DUF3368 minibinder: interface notes, round by round

The target is a bacterial DUF3368 domain-containing protein, a family whose name marks it as a domain of unknown function. The sequence used here may be one domain of a longer protein.

Target sequence: MRVICNTSPLILLAKIRRLDLLDQLYYKVSIPSSVLKEVEAKPGKETELIQSLLQRQKFQLRQATKRTLEELPPGLGAGEREAIALALETRANLVALDDQQGRHIARERGLSVTGTIGILIEARQKGMIPSVRCELDRLIEVGMWVHEVFYHRILQEFGE

The binder is an 82-residue minibinder with two long helices joined by a glycine-containing loop.

Starting binder sequence: QRKKISAARLERLIAEIKRELNEFAREFEENRRRRRRRRYGGGSYYDYGEYDEEEREYLRKLEQLQNRADDLEQYLELHNQQ

Predicted structure:
Amino acid sequence: MRVICNTSPLILLAKIRRLDLLDQLYYKVSIPSSVLKEVEAKPGKETELIQSLLQRQKFQLRQATKRTLEELPPGLGAGEREAIALALETRANLVALDDQQGRHIARERGLSVTGTIGILIEARQKGMIPSVRCELDRLIEVGMWVHEVFYHRILQEFGE
Amino acid sequence: QRKKISAARLERLIAEIKRELNEFAREFEENRRRRRRRRYGGGSYYDYGEYDEEEREYLRKLEQLQNRADDLEQYLELHNQQ
Repeated sequence: MRVICNTSPLILLAKIRRLDLLDQLYYKVSIPSSVLKEVEAKPGKETELIQSLLQRQKFQLRQATKRTLEELPPGLGAGEREAIALALETRANLVALDDQQGRHIARERGLSVTGTIGILIEARQKGMIPSVRCELDRLIEVGMWVHEVFYHRILQEFGE
Repeated sequence: QRKKISAARLERLIAEIKRELNEFAREFEENRRRRRRRRYGGGSYYDYGEYDEEEREYLRKLEQLQNRADDLEQYLELHNQQ
């Protein structure tokens, strides 16, 4: 499966030290040039982790064409716009987006969509992580809001 | 560690999250109607200039809950293809 990854999933996975899941789950991962710029604009430990990820063969830095970028509606952040554009140009199977508006536009264009939580669910279901509770707790600690009903019910379903 | 969520359990979970989404959306609209003030400007991302801080926080939570339902539905689709 080929995936295009936006800024929020990259940053959040880096912050919880689970960028490895992108390598385990996907055949090829593309990172838009604008996404890397967004990551580098707010330097931190995650920046170095994400930059080193790009040295691996499965991970590619890509730039969408101006034509495809201009065909998308207004209201998208630069990273989201380029992620959706690249997915359309390369016929990627999946786009990793956490913002609802970007997800909506991607789905309208026939793209399959995941995000940070969806990546964790898939990893847990495939046995790539032993606990989704641990990863959810780390996401909450780094500032991600998770609805209480979803948190308890997903853990209950995994027997955690 | 390799327990899978069955399709039936996943469908029940999706239905529960959608009920929470609907309740959240109703509560947001009721609160907005009670607190509604004349707004400046047109649409933008998240429309920060047209909502107070409490409304913006509620809107972010509503959007996050919608994303959870979408994530589960996508996973159900993949599960059903197996």

The site is mostly helical and rich in arginine. Target R103 and R107 lie on one helix, R124 near the end of another, and R153 on a third that also carries V149, F150, E157 and F158. Greasy residues I117 and I121 sit among them, and W145 and H147 lie on a nearby loop. Binder helix 1 runs along V149 to E157, while helix 2 covers R103, I117, I121 and W145. The binder's N-terminal loop reaches R124 and Q125.

Every structure and every binding outcome on this page is computed; none comes from an experiment. Each round tries its mutations on the running best, the top-ranked design so far, which at first is the starting design.

Round 1. The mutation is N67R, on helix 2. In this binder, N67R is predicted to reduce binding sharply, so the running best stays. N67 packs on target R103, its backbone hydrogen-bonds to R103, and its side chain hydrogen-bonds to the backbone of D98. The model cannot place the variant reliably, so R67 has no contacts to compare. A likely reason is charge: arginine brings a second positive group up to R103.

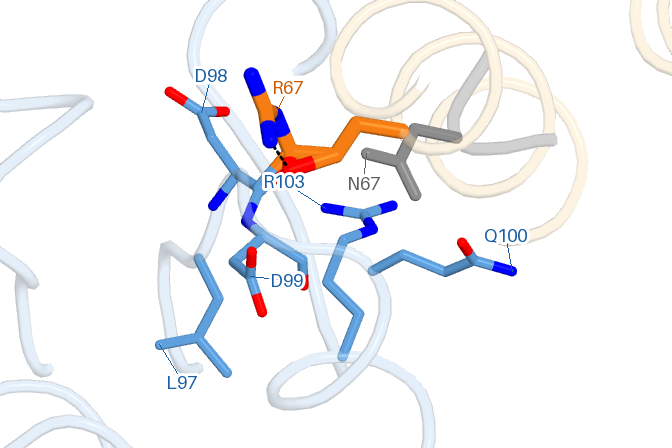
Close-up of N67R, old side chain gray and new one orange, with target residues D98, Q100 and R103 among those in blue. These views use one predicted model apiece and draw its polar contacts as dashes; the description keeps to bonds found in a majority of the models.

Round 2. The mutation is Q64V, also on helix 2. Introduced into the binder, Q64V gives a predicted affinity that is badly compromised, and the running best is kept. Q64 packs on target W145. The variant's placement is too uncertain to show what V64 does instead. Valine is shorter than glutamine, which may leave W145 less well covered.

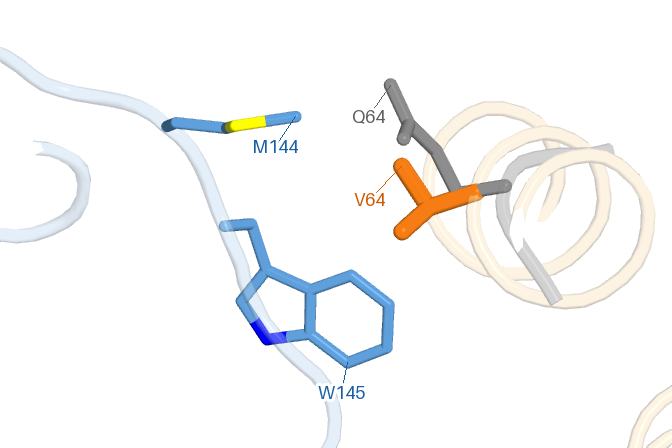
Close-up of Q64V beside target residues M144 and W145.

Round 3. The mutation is K61Y, one helical turn before Q64. With K61Y, predicted binding comes out weaker than for the running best, which is unchanged. K61 packs on target W145; Y61 packs on H147, V149 and F150 instead, and the whole binder shifts. E20 gains a salt bridge with R153, but R9 loses its salt bridge with E157, and K4 and I5 lose packing on Q125 and E157. The bulky ring probably finds its new neighbors at the expense of the helix 1 side.

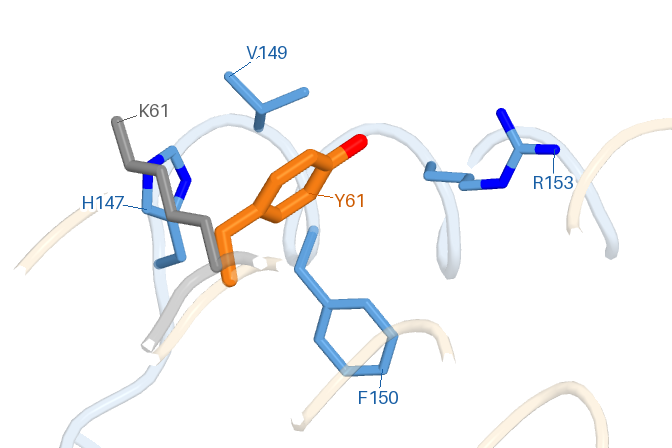
Close-up of K61Y, with the old binder laid onto the new pose and target residues H147, V149, F150 and R153 shown.

Round 4. Two mutations come together, R9K on helix 1 and K61R on helix 2. Given R9K/K61R, the variant is expected to fall short of the running best in binding the target, so neither is carried forward. R9 packs on target E157 and forms a salt bridge with it, while K61 packs on W145. Neither new side chain has a reliable placement. Both swaps keep the positive charge, so lost charge does not explain the result, and the pair cannot be separated.

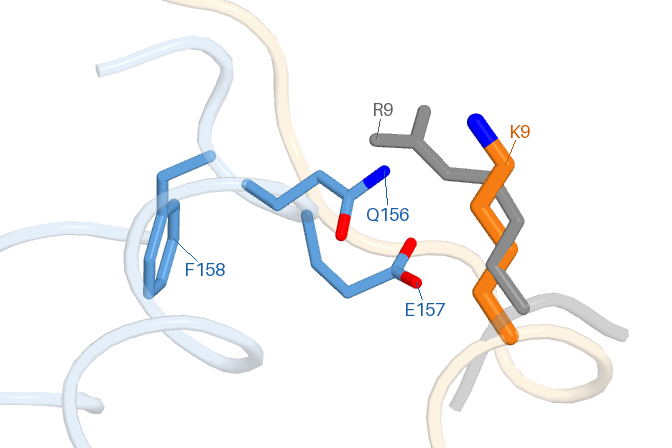
Close-up of R9K near target residues Q156, E157 and F158.

Round 5. The mutation is Y45A, in the loop between the helices. In this binder, Y45A is not predicted to alter binding appreciably, and the running best stays. Neither Y45 nor A45 makes a steady contact with the target, which fits the flat result. The one change noted is elsewhere: R2 comes close to target R124, a like charge.

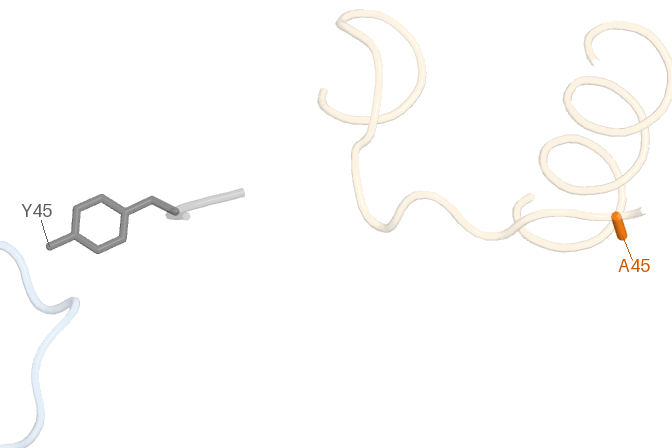
Close-up of Y45A in the binder's loop, with the old binder laid onto the new pose and no target residue near enough to draw.

Round 6. The mutation is L13Q, on helix 1. Introduced into the binder, L13Q gives a predicted affinity that is severely compromised, so L13 is retained. L13 packs on target R153. No trustworthy placement emerges for Q13, so its contacts are unknown. The likely cost is greasy packing, since glutamine is polar where leucine is not.

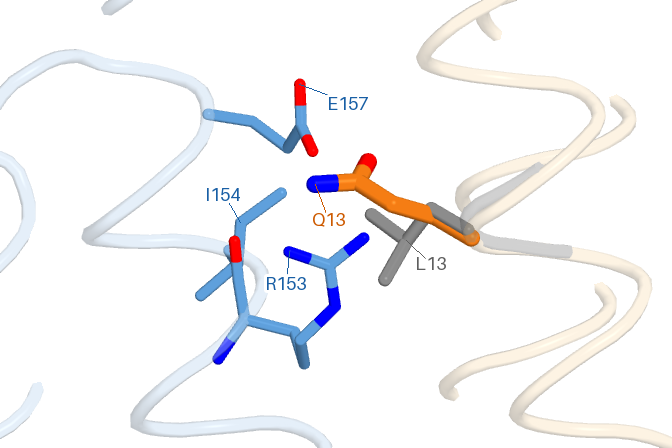
Close-up of L13Q, the variant laid onto the earlier design's pose, with target residues R153, I154 and E157.

Round 7. The mutation is N80G, in the tail after helix 2. With N80G, predicted binding comes out much stronger than for the running best, and this design takes its place. Neither N80 nor G80 steadily touches the target; the changes lie along helix 2. The D71 side chain gains a hydrogen bond to the backbone of target G118, L72 moves its packing from F150 to I121, and L78 reaches L94. Q66 loses its packing on Q100, and Y75 its hydrogen bond to Q125. Glycine is flexible, which may let the end of the helix settle differently, but the contacts do not prove it.

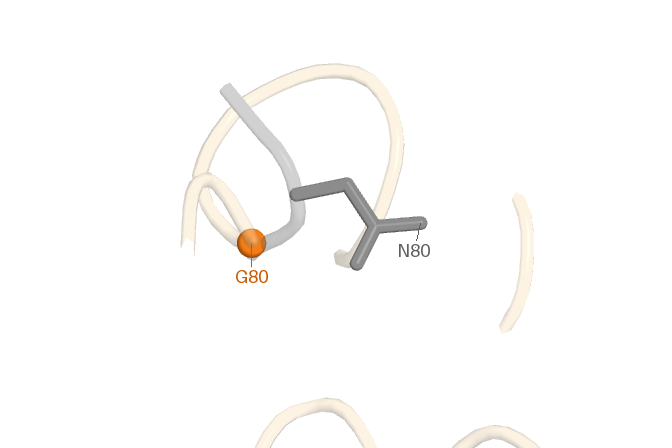
Close-up of N80G in the binder's C-terminal tail, with no target residue near enough to draw.

Round 8. Two mutations come together on helix 2, E63N and D70E. Given E63N/D70E, the variant is expected to equal the running best, or nearly so, in binding the target; the N80G design remains. N63 packs on target Q100 just as E63 does. D70 only grazes R103 and R107, whereas the longer E70 packs on R107 and forms a salt bridge with it. That added pairing brings no visible overall gain, and the contacts do not say why.

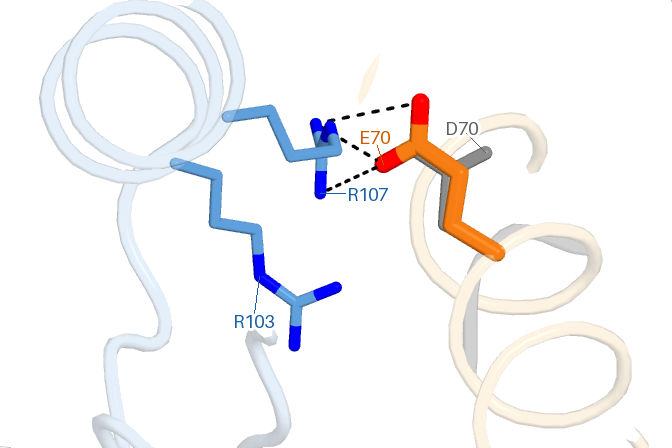
Close-up of D70E near target residues R103 and R107.

Round 9. Two mutations come together, K3Q in the N-terminal loop and Q74E on helix 2. In this binder, K3Q/Q74E is predicted to reduce binding, and neither is kept. Q3 gains hydrogen bonds to target R124 and E157 and packs on F158. E74 gains a salt bridge with R107 and a hydrogen bond to S112, but gives up Q74's side-chain hydrogen bond to the backbone of V113. D71 also loses its bond to G118, and L72 swings from I121 back to F150. More polar contacts do not bring a better prediction here, and the pair leaves the cause open.

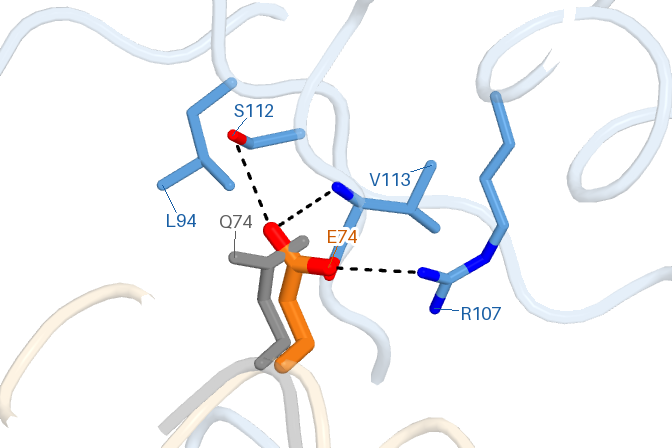
Close-up of Q74E near target residues L94, R107, S112 and V113.

Round 10. The mutation is R68V, on helix 2. Introduced into the binder, R68V gives a predicted affinity that is essentially conserved, so R68 stays. R68 packs on target I117 and F150 but sits near R103, a like charge. V68 keeps the packing and removes that clash of charge. Elsewhere, Q64 gains contacts with V146 and H147, while N67 loses its backbone hydrogen bond to R103 and L78 its packing on L94. These gains and losses may roughly cancel.

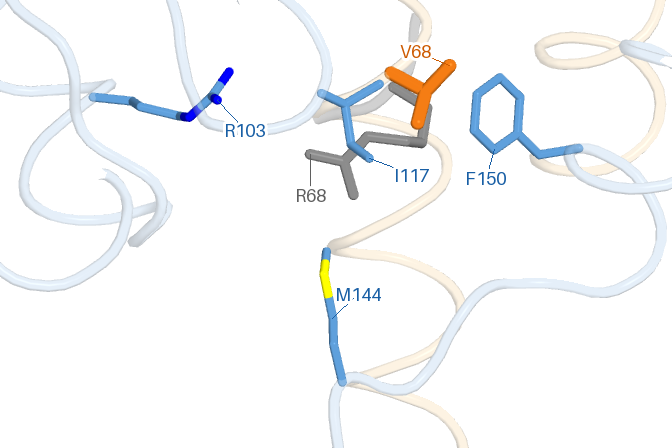
Close-up of R68V near target residues R103, I117, M144 and F150.

Round 11. The mutation is E20Q, on helix 1. With E20Q, predicted binding comes out far weaker than for the running best, which keeps E20. E20 packs on target V149, and Q20 packs on both V149 and H147, so local packing is not what suffers. On helix 2, D71 and Q74 lose their side-chain hydrogen bonds to the backbones of G118 and V113. The swap also removes a negative charge in the neighborhood of R153, which may matter.

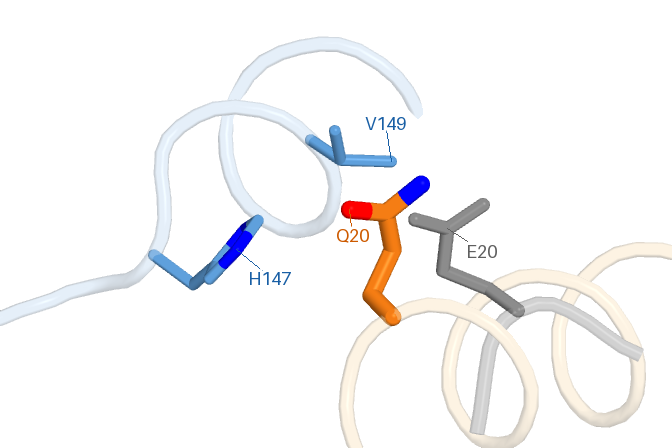
Close-up of E20Q near target residues H147 and V149.

Round 12. Two mutations come together, R9E on helix 1 and L65A on helix 2. Given R9E/L65A, the variant is expected to fall far short of the running best in binding the target, so both are dropped. R9 forms a salt bridge with target E157, and L65 packs on H147. The model settles on no dependable placement for either replacement. R9E would set two negative charges against each other, and L65A trims a greasy side chain; either could contribute, and the round cannot separate them.

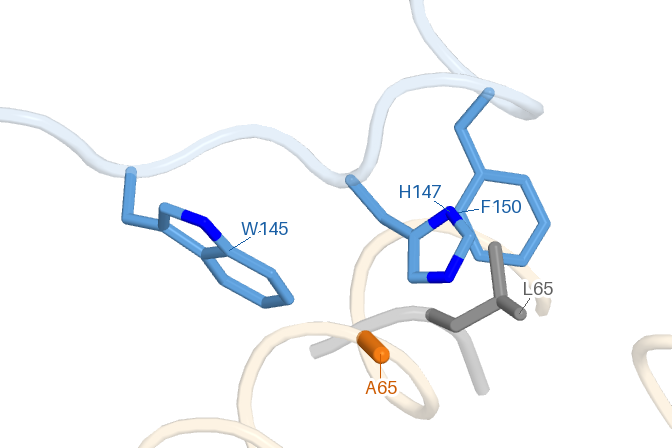
Close-up of L65A near target residues W145, H147 and F150.

Round 13. Two mutations come together, F24L on helix 1 and Y75Q on helix 2. In this binder, F24L/Y75Q is predicted to reduce binding heavily, and the running best is unchanged. F24 only brushes target H147, while Y75 packs on E122 and Q125. Contacts for L24 and Q75 cannot be read with confidence. Both mutations remove an aromatic ring, a plausible shared cost, though neither is tested alone.

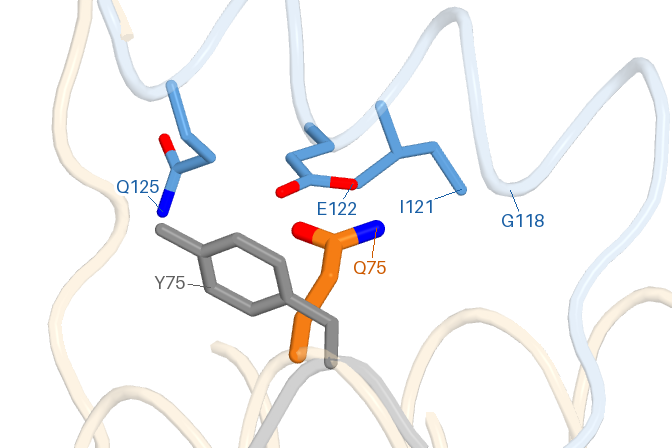
Close-up of Y75Q, the variant laid onto the earlier design's pose, with target residues G118, I121, E122 and Q125.

Round 14. Two mutations come together, K3W in the N-terminal loop and Y75K on helix 2. Introduced into the binder, K3W/Y75K gives a predicted affinity that is greatly compromised, so K3 and Y75 remain. K3 lies at the edge of target R124 and F158, with little contact, and Y75 packs on E122 and Q125. Where W3 and K75 would sit is unclear. Y75K again loses the ring, while K3W adds bulk; the blame cannot be divided.

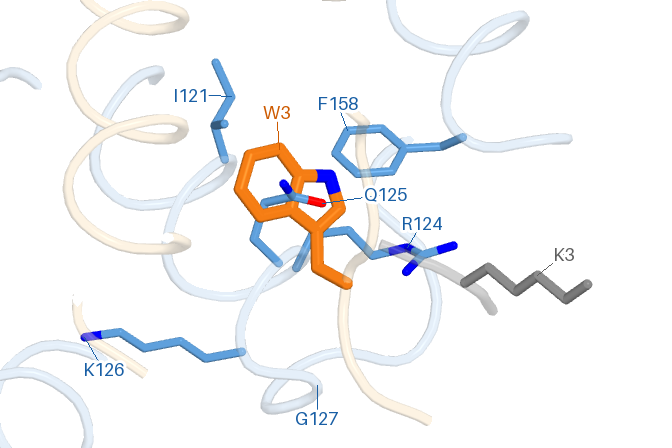
Close-up of K3W, the variant laid onto the earlier design's pose, with target residues R124, Q125, G127 and F158 among those shown.

Round 15. The mutation is D71Y, on helix 2. With D71Y, predicted binding comes out far weaker than for the running best, and D71 is kept. D71 forms a salt bridge with target R103, packs on G118, and hydrogen-bonds through its side chain to the G118 backbone. Y71 has no placement worth interpreting. Tyrosine is bulkier and lacks the negative charge that pairs with R103, which probably explains the drop.

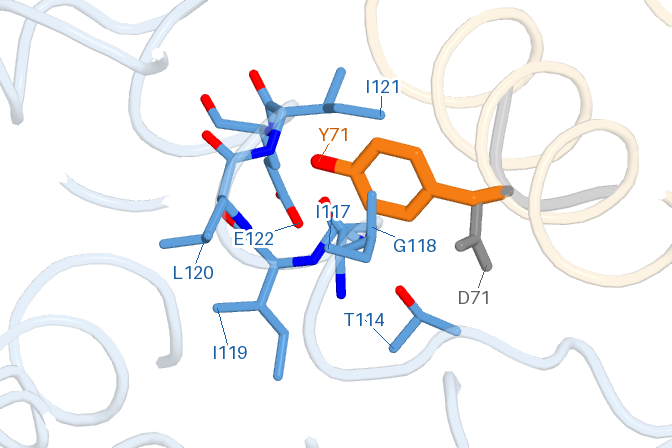
Close-up of D71Y, the variant laid onto the earlier design's pose, with target residues I117, G118 and I121 among those shown.

Round 16. Two mutations come together, K4T in the N-terminal loop and N67D on helix 2. Given K4T/N67D, the variant is expected to surpass the running best in binding the target, and it becomes the new running best. T4 packs on target Q125 as K4 does. D67 keeps the packing and backbone hydrogen bond to R103 and adds a salt bridge with it, while giving up N67's side-chain bond to the D98 backbone. The new charge pairing is a likely contributor, but K4T is not tested separately.

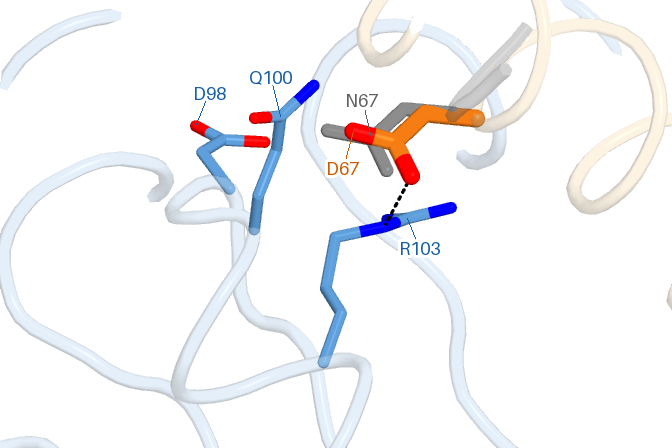
Close-up of N67D near target residues D98, Q100 and R103.

The overall best is the Round 16 design, which carries K4T, N67D and N80G and is predicted to bind far better than the starting design.

Final binder sequence: QRKTISAARLERLIAEIKRELNEFAREFEENRRRRRRRRYGGGSYYDYGEYDEEEREYLRKLEQLQDRADDLEQYLELHGQQ

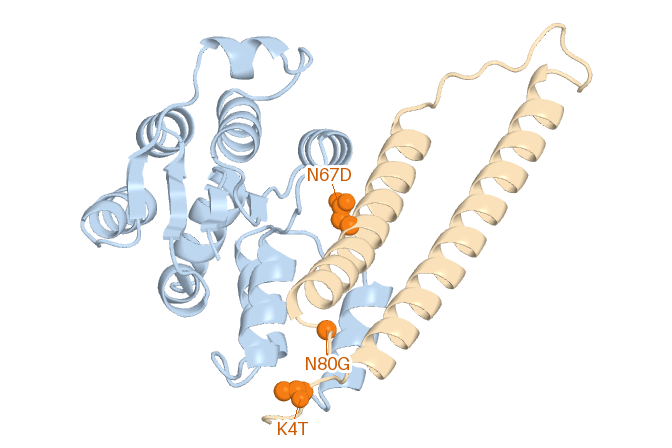
The whole final complex, target pale blue and binder pale orange, with the side chains that differ from the start as orange spheres.

What this target wants from a binder

The predictions favor negative charge facing the target's arginines. D71 pairs with R103, and replacing it with tyrosine is costly. At 67, aspartate appears in an improved pair, whereas arginine fares far worse. On helix 1, E16 and E20 pair with R153 in the final model, and E20 does not tolerate glutamine. More charge is not always better: D70E and Q74E each gain a salt bridge with R107, yet their paired rounds bring no improvement.

Position 9 appears to want arginine opposite E157, though both replacements were tried in pairs. Position 13 favors a greasy side chain, and 65 may too. Position 75 probably wants its aromatic ring beside E122 and Q125, again judged only from pairs. Near W145, the predictions favor keeping Q64 and K61. Position 68 is more forgiving, since arginine and valine rank alike.

Away from direct contact, Y45 seems free to change, while glycine at 80 is strongly favored for reasons the contacts only partly show. The things to avoid are positive charge at 67, bulk at 71 and polar replacement at 13.